Editing an antibody Fv against ATP synthase subunit H

The target is archaeal-type ATP synthase subunit H from Chloroflexota, or possibly one domain of it: MKNVTSNIENLEIEAEKSLDAARAKANEILAEANKKNQELLSSPLSFDDVKAEGQKIIEKADKEAEEEVNKAKKQAEVIRSGNVKKVDEIIDRMVKLVTGA

The starting Fv is: VH: DVKLQESGGGSVKLGGSLKLSCVVSGFIFRFWWMSWVRQTPEKRLELVAVINDGGSDTYYPDNVKGRFTISRDNAENTLYLQMSSLKSEDTALYYCARTSTYSMSMDYWGQGTSVTVSS VL: DIQLTQSPASLAVSLGQRATISCRASQSIEEYGISRLHWYQHKPGQPPKLLIKYVSHLFSGVPARFSGSGSGTDFTLNIHPVEEEDTATYYCQHARDDRVTFGGGTKLEIK

Computed backbone of the complex, before any changes:
């Protein structure tokens, strides 16, 4: 009983933890890109070339961050929807154990 | 570092309107759900509104539904609360808070902005 | 709506001892084996801080002297050993059916 309930509880908690971790990883990706952009802008390089390079770095990082969170959202939804089905299966097994069916 | 800063509070007459803002930094705003929570003079905490990451879904408790509107501008990293038809019971310190999707827990809060509704 | 009743309303605890704070729900907050019950610390002049998620899971950076337990309608926050900086008001919160309510708060003072 306790181990079964703990496993279901852990599935939602793990899903939220994974989603929040993906959000944190996305933030790191963009923070690193912003750091590189600031280093470029503090350089005595050509203004137009520096802006173009910095914008490309940010755009790539933004796309990577979006992909990371979107993957985690899909995985979390699969885990969450499976949680409902798993609870129903566990309840059915426990009823059979108690009733002998 | 995660930072949330509310503004726009002040004194307003019964039946008046006020718009609160919350500017955030240190995380990617468009990926997070957000909430407004208020602390009454009696030190009770009350949810005021919740909005999902894209802004397509909102939730309000009955006592503010129809009077308050939560919104967000993901390009400007800013959360809003439009309050109208203000009542004396709306007097509170208003916090914005970053909200987790499934638990609806609020892991980071701002310092709050004070709203006083007077007759 | 599900009401959360905290007890006691206030308590004073000697430094190094155990503080125990109760949160009781007017009906079960369990959904699919999960209780979305969270604990916050609120010191005057500071924003509330999340301590515990999902009854018993410590939020990042929260000292291990904080712990939570409970199920169904009865939940507990424990602080052991209590330290000077623990002087604050503590709130429980549930999120059953996406409806959020907070308990009335428990004020902890260190003697």
């Amino acid at each position: 009983m306790k181990n079964v309930t703990s496993n279901i509880e852990n599935l939602e908690i793990e899903a939220e933890k994974s989603l929040d971790a993906a959000r944190a990883k996305a933030n790191e990706i963009l923070a690193e890109a912003n750091k590189k952009n600031q280093e470029l802008l503090s350089s005595p390089l050509s203004f137009d070339d520096v802006k173009a390079e910095g914008q490309k770095i940010i755009e790539k990082a933004d796309k990577e961050a979006e992909e990371e969170v979107n993957k985690a959202k899909k995985q979390a939804e699969v885990i969450r929807s499976g949680n409902v089905k798993k609870v129903d299966e566990i309840i059915d097994r426990m009823v059979k154990l108690v009733t002998g069916a | 570092d995660v930072k949330l800063q509310e503004s726009g509070g002040g004194s307003v007459k019964l039946g008046g309107s006020l718009k609160l803002s919350c500017v955030v930094s240190g995380f990617i705003f468009r990926f997070w759900w957000m909430s407004w929570v208020r602390q009454t003079p009696e030190k009770r905490l009350e949810l005021v509104a919740v909005i999902n990451d894209g802004g397509s879904d909102t939730y309000y408790p009955d006592n503010v539904k129809g009077r308050f509107t939560i919104s967000r501008d993901n390009a400007e990293n800013t959360l809003y609360l439009q309050m109208s038809s203000l009542k004396s019971e709306d007097t509170a310190l208003y916090y914005c808070a970053r909200t987790s999707t499934y638990s609806m827990s609020m892991d980071y809060w701002g310092q709050g902005t004070s709203v006083t509704v007077s007759s | 709506d599900i009401q959360l009743t905290q007890s006691p309303a206030s308590l004073a605890v000697s430094l190094g001892q155990r503080a125990t704070i109760s949160c009781r729900a007017s009906q079960s907050i369990e959904e699919y084996g999960i209780s979305r019950l969270h604990w916050y610390q609120h010191k005057p002049g500071q924003p509330p801080k999340l301590l515990i998620k999902y009854v018993s899971h410590l939020f990042s950076g929260v000292p291990a002297r904080f712990s939570g337990s409970g199920s169904g309608t009865d939940f507990t926050l424990n602080i052991h050993p209590v330290e000077e900086e623990d002087t604050a008001t503590y709130y429980c919160q549930h999120a059953r059916d996406d409806r959020v309510t907070f308990g009335g708060g428990t004020k902890l003072e260190i003697k």

The site is helical and rich in charge. Acidic Glu9, Glu12, Glu16 and Asp20 face CDR-H3 and the light chain, while CDR-H1 reaches Arg23, Ala26, Leu30 and Val69. Antibody residues carry the prefix VH or VL and are numbered sequentially along each chain; unprefixed residues belong to the target. All structures and binding outcomes here come from computational prediction, not measurement. Each mutant is made from, and compared with, the best design so far, called the incumbent.

The mutant with VH Ser100Gly and VL Tyr32Asp is a stronger predicted binder than the starting Fv. Glycine gives up a hydrogen bond to Asp20, but neighbouring VH Thr101 gains a backbone hydrogen bond to Glu16 and packs against Leu19, while VH Tyr102 bonds to Glu77. A more flexible CDR-H3 may settle better on the helix, although VL Asp32, which only grazes Ile8, could also contribute. Both edits are carried forward.

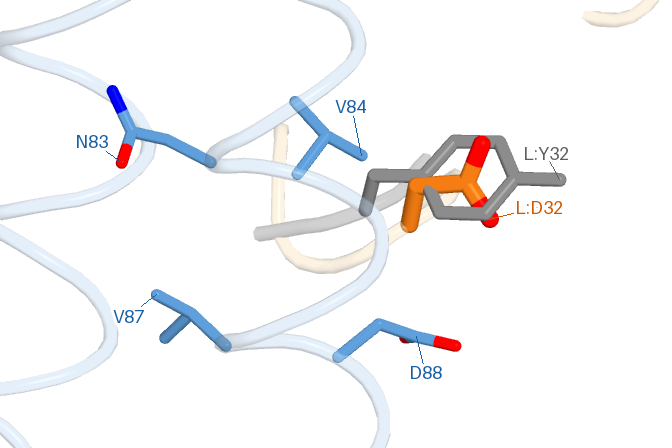
VL Tyr32Asp near Asn83, Val84, Val87 and Asp88, with the old side chain gray, the new one orange and target residues blue. These views use one predicted model apiece and draw its polar contacts as dashes; the text follows the consensus of the predictions, so the two can differ.

The predicted effect of VL Ile34Leu and VL Tyr54Phe on binding is negative. In CDR-L1, leucine keeps Glu9 and Glu12 but loses Ile8. In CDR-L2, phenylalanine still rests on Ile13 but lacks the hydroxyl that bonded to Glu12, a plausible cause of the decline.

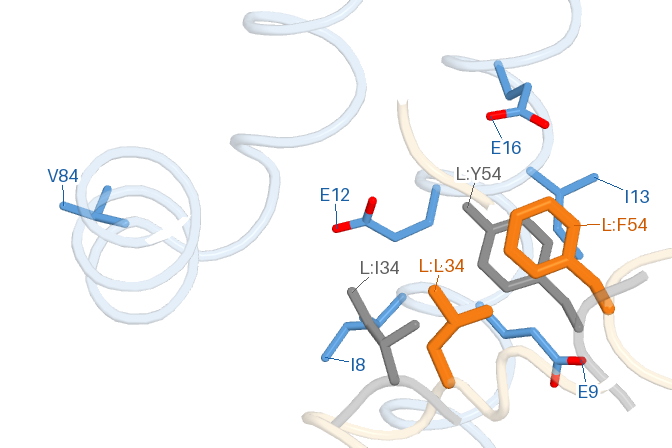
VL Ile34Leu and VL Tyr54Phe with Ile8, Glu9, Glu12 and Ile13.

Swapped into the incumbent, VH Ser103Trp and VL Gly33His severely impair modelled binding. The serine bonded to Glu16 through both backbone and side chain. Tryptophan packs against Glu12 and Glu16 but loses the backbone bond, and VH Thr101 loses its own. Histidine adds packing on Thr5 and Val87. The added bulk probably displaces the loops.

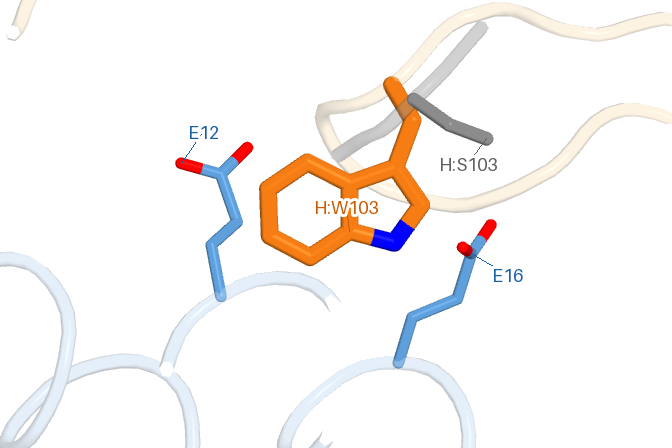
VH Ser103Trp with Glu12 and Glu16.

With VH Gly100His and VL Ser35Phe, the predicted grip on the target is no tighter or looser than before. Histidine restores a hydrogen bond to Asp20, but VH Thr101 loses its backbone bond to Glu16, perhaps an even trade. The phenylalanine in CDR-L1 finds no lasting contact. The incumbent stays.

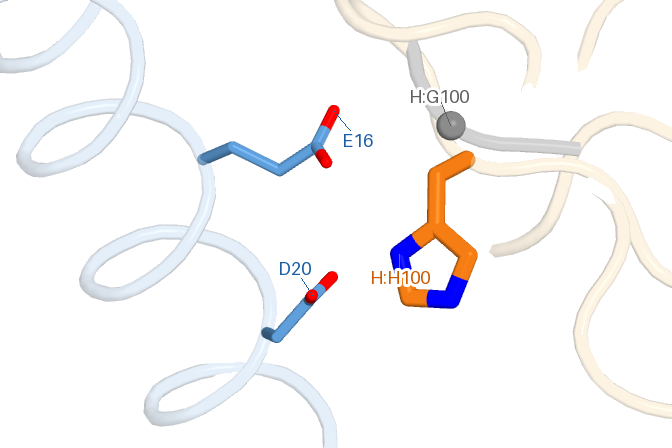
VH Gly100His with Glu16 and Asp20.

The mutant with VL Arg36Asp and VL His57Val is a far weaker predicted binder. The arginine formed a salt bridge with Glu12, despite lying near Arg80, and the histidine packed against Ile13. The mutant cannot be placed reliably on the target, so its contacts are unknown, but an aspartate facing Glu12 would be expected to repel it.

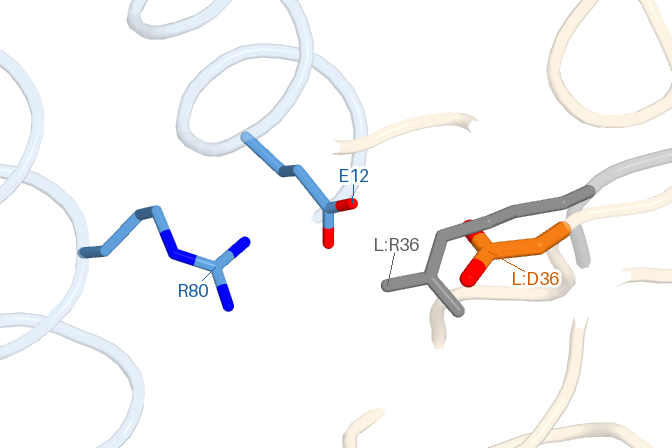
VL Arg36Asp with Glu12 and Arg80.

The computed effect of VH Asp53Glu and VL Tyr54Arg is strongly negative. The longer acid in CDR-H2 keeps its salt bridge to Lys73. Arginine forms salt bridges with Glu12 and Glu16, but the tyrosine's packing on Glu12 and Ile13 disappears, as do backbone bonds from VH Thr101 and VH Tyr102 to Glu16. Complementary charge apparently cannot make up for a disturbed fit.

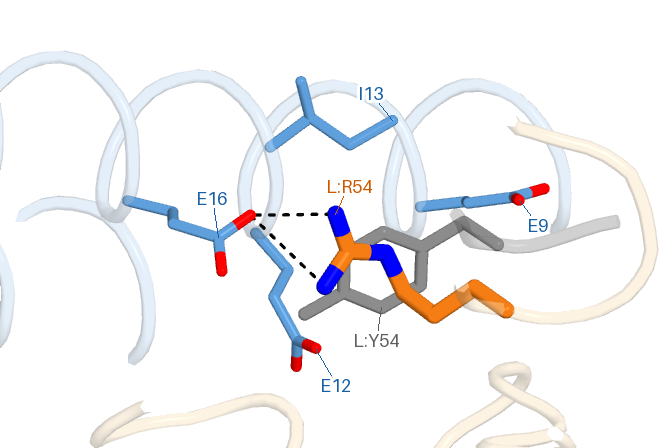
VL Tyr54Arg with Glu12, Ile13 and Glu16.

Introducing VH Phe31Tyr and VL Tyr54Trp impairs predicted binding. Tyrosine keeps most of the phenylalanine's packing and bonds to the backbone of Glu66, while VH Arg30 loses its salt bridge to that residue. Tryptophan retains the contacts with Glu12 and Ile13 and adds Glu16. The lost bridge may matter, but the contacts do not single out either edit.

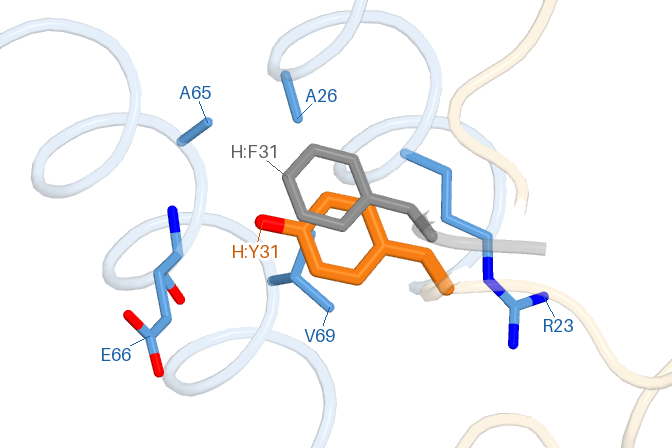
VH Phe31Tyr with Arg23, Ala26, Ala65, Glu66 and Val69.

With VH Phe31Val and VL Ile34Leu, the modelled grip is about the same as before. Valine gives up Ala26, Ala65 and Glu66 but packs against Arg23 and Val69 and keeps the backbone bond to Arg23, so a ring seems dispensable here. Leucine trades Ile8 for Ile13. Its apparent tolerance points to VL Tyr54Phe as the likelier cause of the earlier decline. Neither edit is kept.

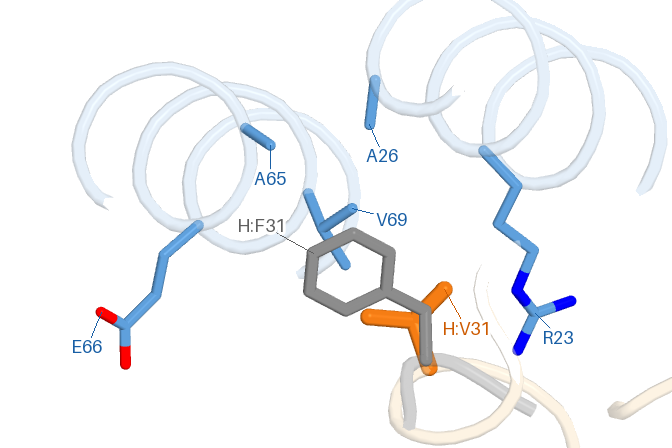
VH Phe31Val with Arg23, Ala26, Ala65 and Val69.

The mutant with VH Gly26Gln and VH Phe31Ile is a weaker predicted binder. Isoleucine makes the same contacts as valine did, glutamine loses the glycine's light touch on Asn27, and VH Trp32 comes off Asp20. CDR-H1 may need the backbone freedom of glycine, though that edit is not isolated.

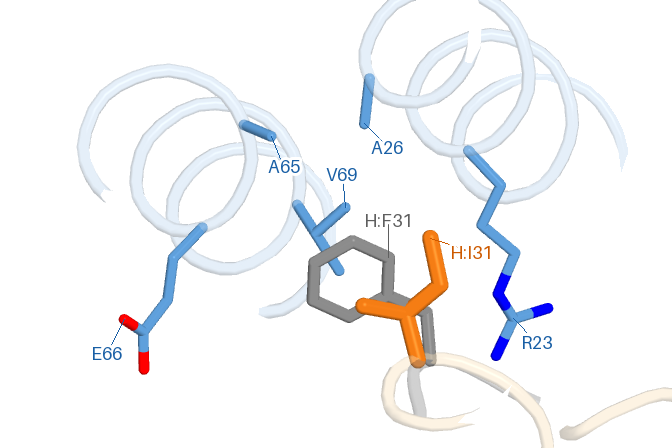
VH Phe31Ile with Arg23, Ala26 and Val69.

The predicted effect of VL Lys53Asn and VL Tyr54Ser is negative. The framework lysine's salt bridge to Glu16 and the tyrosine's hold on Glu12 both vanish, and the short replacements merely brush Ile13. VH Ser103 also loses its side-chain bond to Glu16. Small neutral residues seem unable to reach these acids.

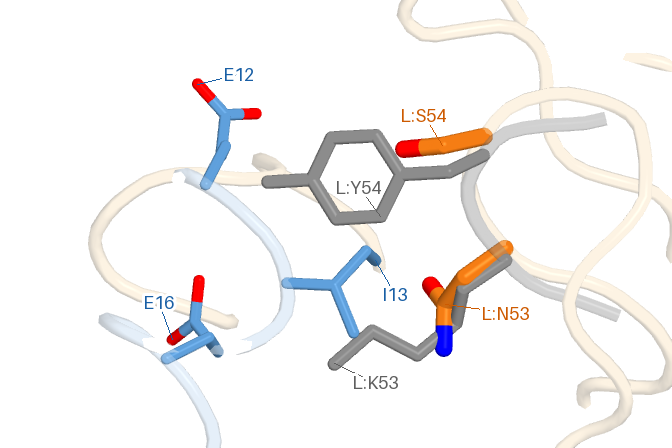
VL Lys53Asn and VL Tyr54Ser with Glu12, Ile13 and Glu16.

Swapped into the incumbent, VH Ile28Val and VL Val55Thr boost predicted binding. Valine packs against Asn27 and Leu30 just as isoleucine did, and VL position 55 has no persistent contact before or after. The contacts do not explain the gain. This mutant becomes the incumbent.

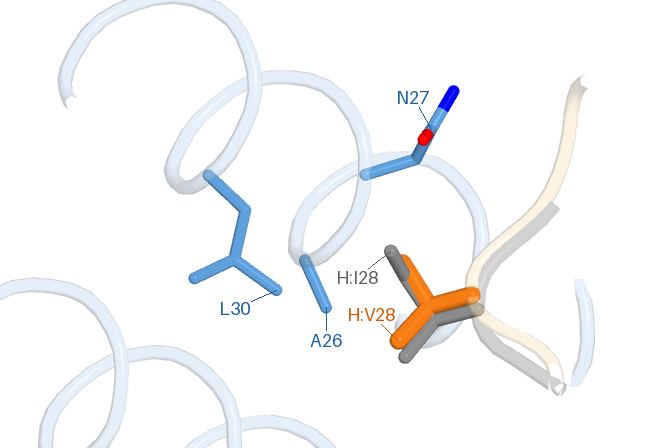
VH Ile28Val with Ala26, Asn27 and Leu30.

With VH Gly100Glu and VH Tyr102Asn, the computed grip is looser than before. Glutamate gains a salt bridge to Arg23 but sits close to the like charges of Glu16 and Asp20. The tyrosine lay across Glu12, Glu16, Ala76 and Arg80, whereas asparagine makes only a backbone bond to Arg80. Repulsion and lost packing could both contribute.

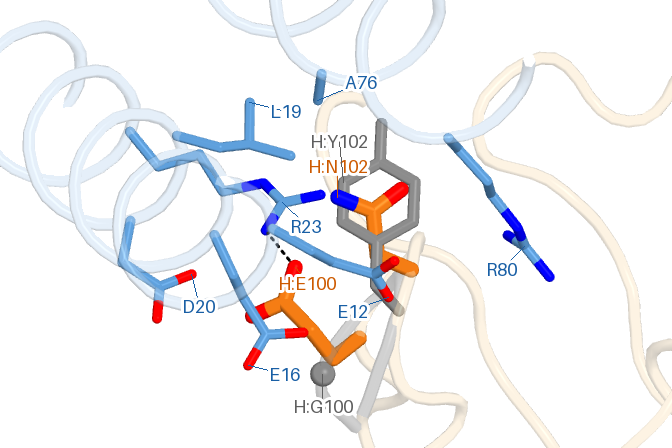
VH Gly100Glu and VH Tyr102Asn with Glu12, Glu16, Asp20, Arg23 and Arg80.

The mutant with VL Ser35Asn and VL Ala95Tyr is a stronger predicted binder. Asparagine keeps the backbone bond that serine makes to Glu9 in the incumbent, and the tyrosine in CDR-L3 stays clear of the target. The contacts offer no explanation, though indirect support of the loops is possible. Both edits are carried forward.

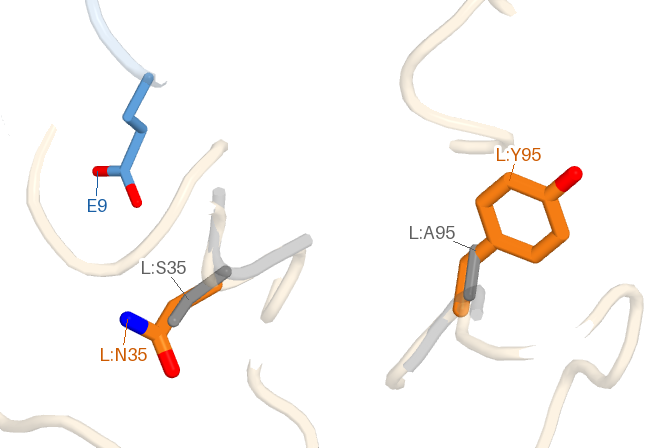
VL Ser35Asn and VL Ala95Tyr, with Glu9.

The modelled effect of VH Phe27Glu and VH Ser103Arg is strongly negative. Glutamate, like phenylalanine, only skims Asn27, but may no longer brace CDR-H1. Arginine forms a salt bridge with Glu16, while VL Lys53 loses its own and VH Thr101 and VH Tyr102 lose their backbone bonds there. As with tryptophan, a large residue at VH position 103 seems to crowd out the other partners of Glu16.

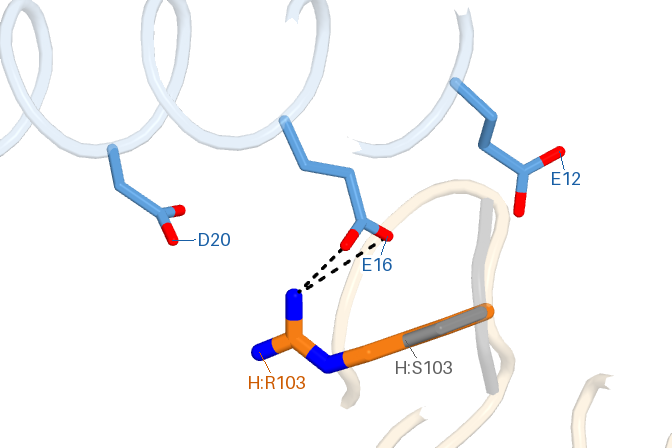
VH Ser103Arg with Glu12, Glu16 and Asp20.

Introducing VH Met104Ile and VL Leu37Phe does not appreciably alter predicted binding. These positions in CDR-H3 and CDR-L1 stay hydrophobic, and neither engages the target before or after. The incumbent stays.

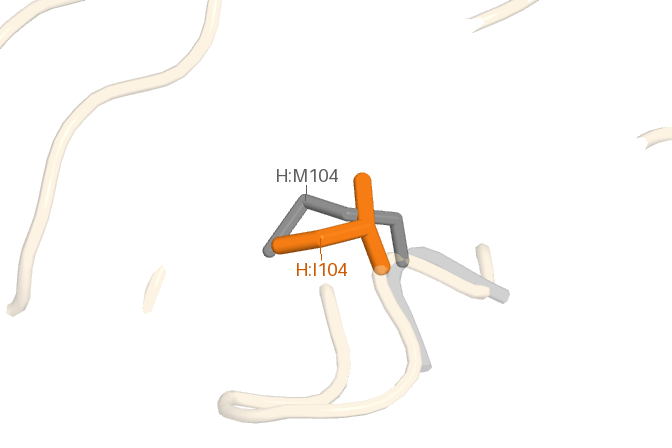
VH Met104Ile, with no target residue near enough to draw.

With VL Glu30Asp and VL Asp98Gly, the expected grip is essentially unchanged. The shorter acid in CDR-L1 loses a marginal contact with Thr5, and the CDR-L3 position lies off the interface either way. Neither edit is kept.

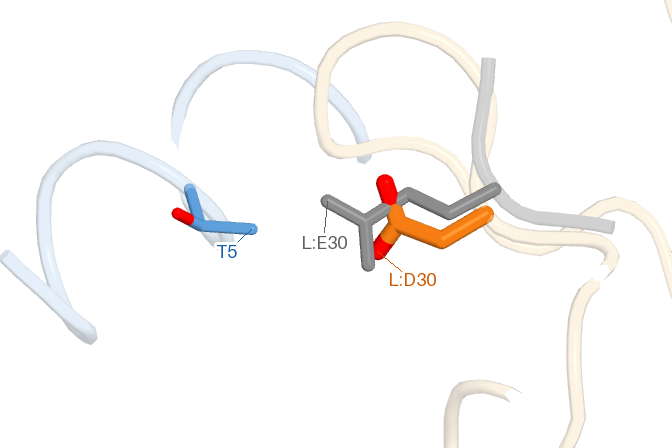
VL Glu30Asp with Thr5.

The mutant with VL Glu30Asp and VL Leu37Phe is comparable to the incumbent in predicted binding. This time aspartate still grazes Thr5, suggesting that the contact counts for little, and phenylalanine again makes none. The incumbent stays.

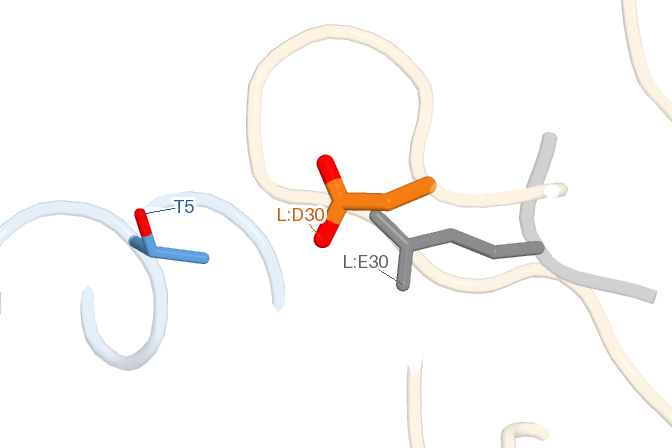
VL Glu30Asp beside Thr5.

The best design carries VH Ile28Val and Ser100Gly with VL Tyr32Asp, Ser35Asn, Val55Thr and Ala95Tyr. Its interface is modelled with confidence, and it is predicted to bind far better than the starting Fv.

Its sequence is: VH: DVKLQESGGGSVKLGGSLKLSCVVSGFVFRFWWMSWVRQTPEKRLELVAVINDGGSDTYYPDNVKGRFTISRDNAENTLYLQMSSLKSEDTALYYCARTGTYSMSMDYWGQGTSVTVSS VL: DIQLTQSPASLAVSLGQRATISCRASQSIEEDGINRLHWYQHKPGQPPKLLIKYTSHLFSGVPARFSGSGSGTDFTLNIHPVEEEDTATYYCQHYRDDRVTFGGGTKLEIK

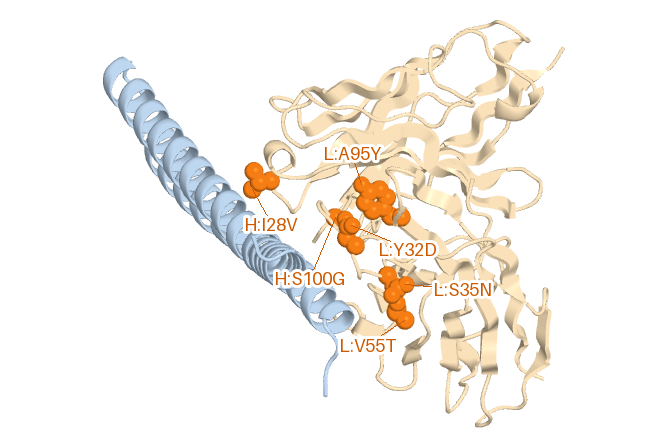
The final complex, with the target pale blue, the Fv pale orange and side chains that differ from the start as orange spheres.

Against this target, the predictions favor a close fit around Glu12 and Glu16. CDR-H3 supplies backbone bonds to Glu16 from VH Thr101, VH Tyr102 and VH Ser103, with a broad aromatic at 102 and a small polar side chain at 103. The light chain supplies positive charge at VL Arg36 and VL Lys53, and at VL Tyr54 a ring that both packs and donates a hydrogen bond; every mutant replacing it is predicted to be weaker. Farther along, the favored design has hydrophobic side chains at VH 28 and 31 against Leu30 and Val69, VH Trp32 against Arg23, and salt bridges from VH Arg30 to Asp62 and Glu66 and from VH Asp53 to Lys73.

With the caution that every edit comes paired with another, the predictions argue against acids at VL 36 or VH 100, bulk at VH 103, and new salt bridges that cost the backbone bonds to Glu16. They favor keeping the core contacts intact and making changes at their edges.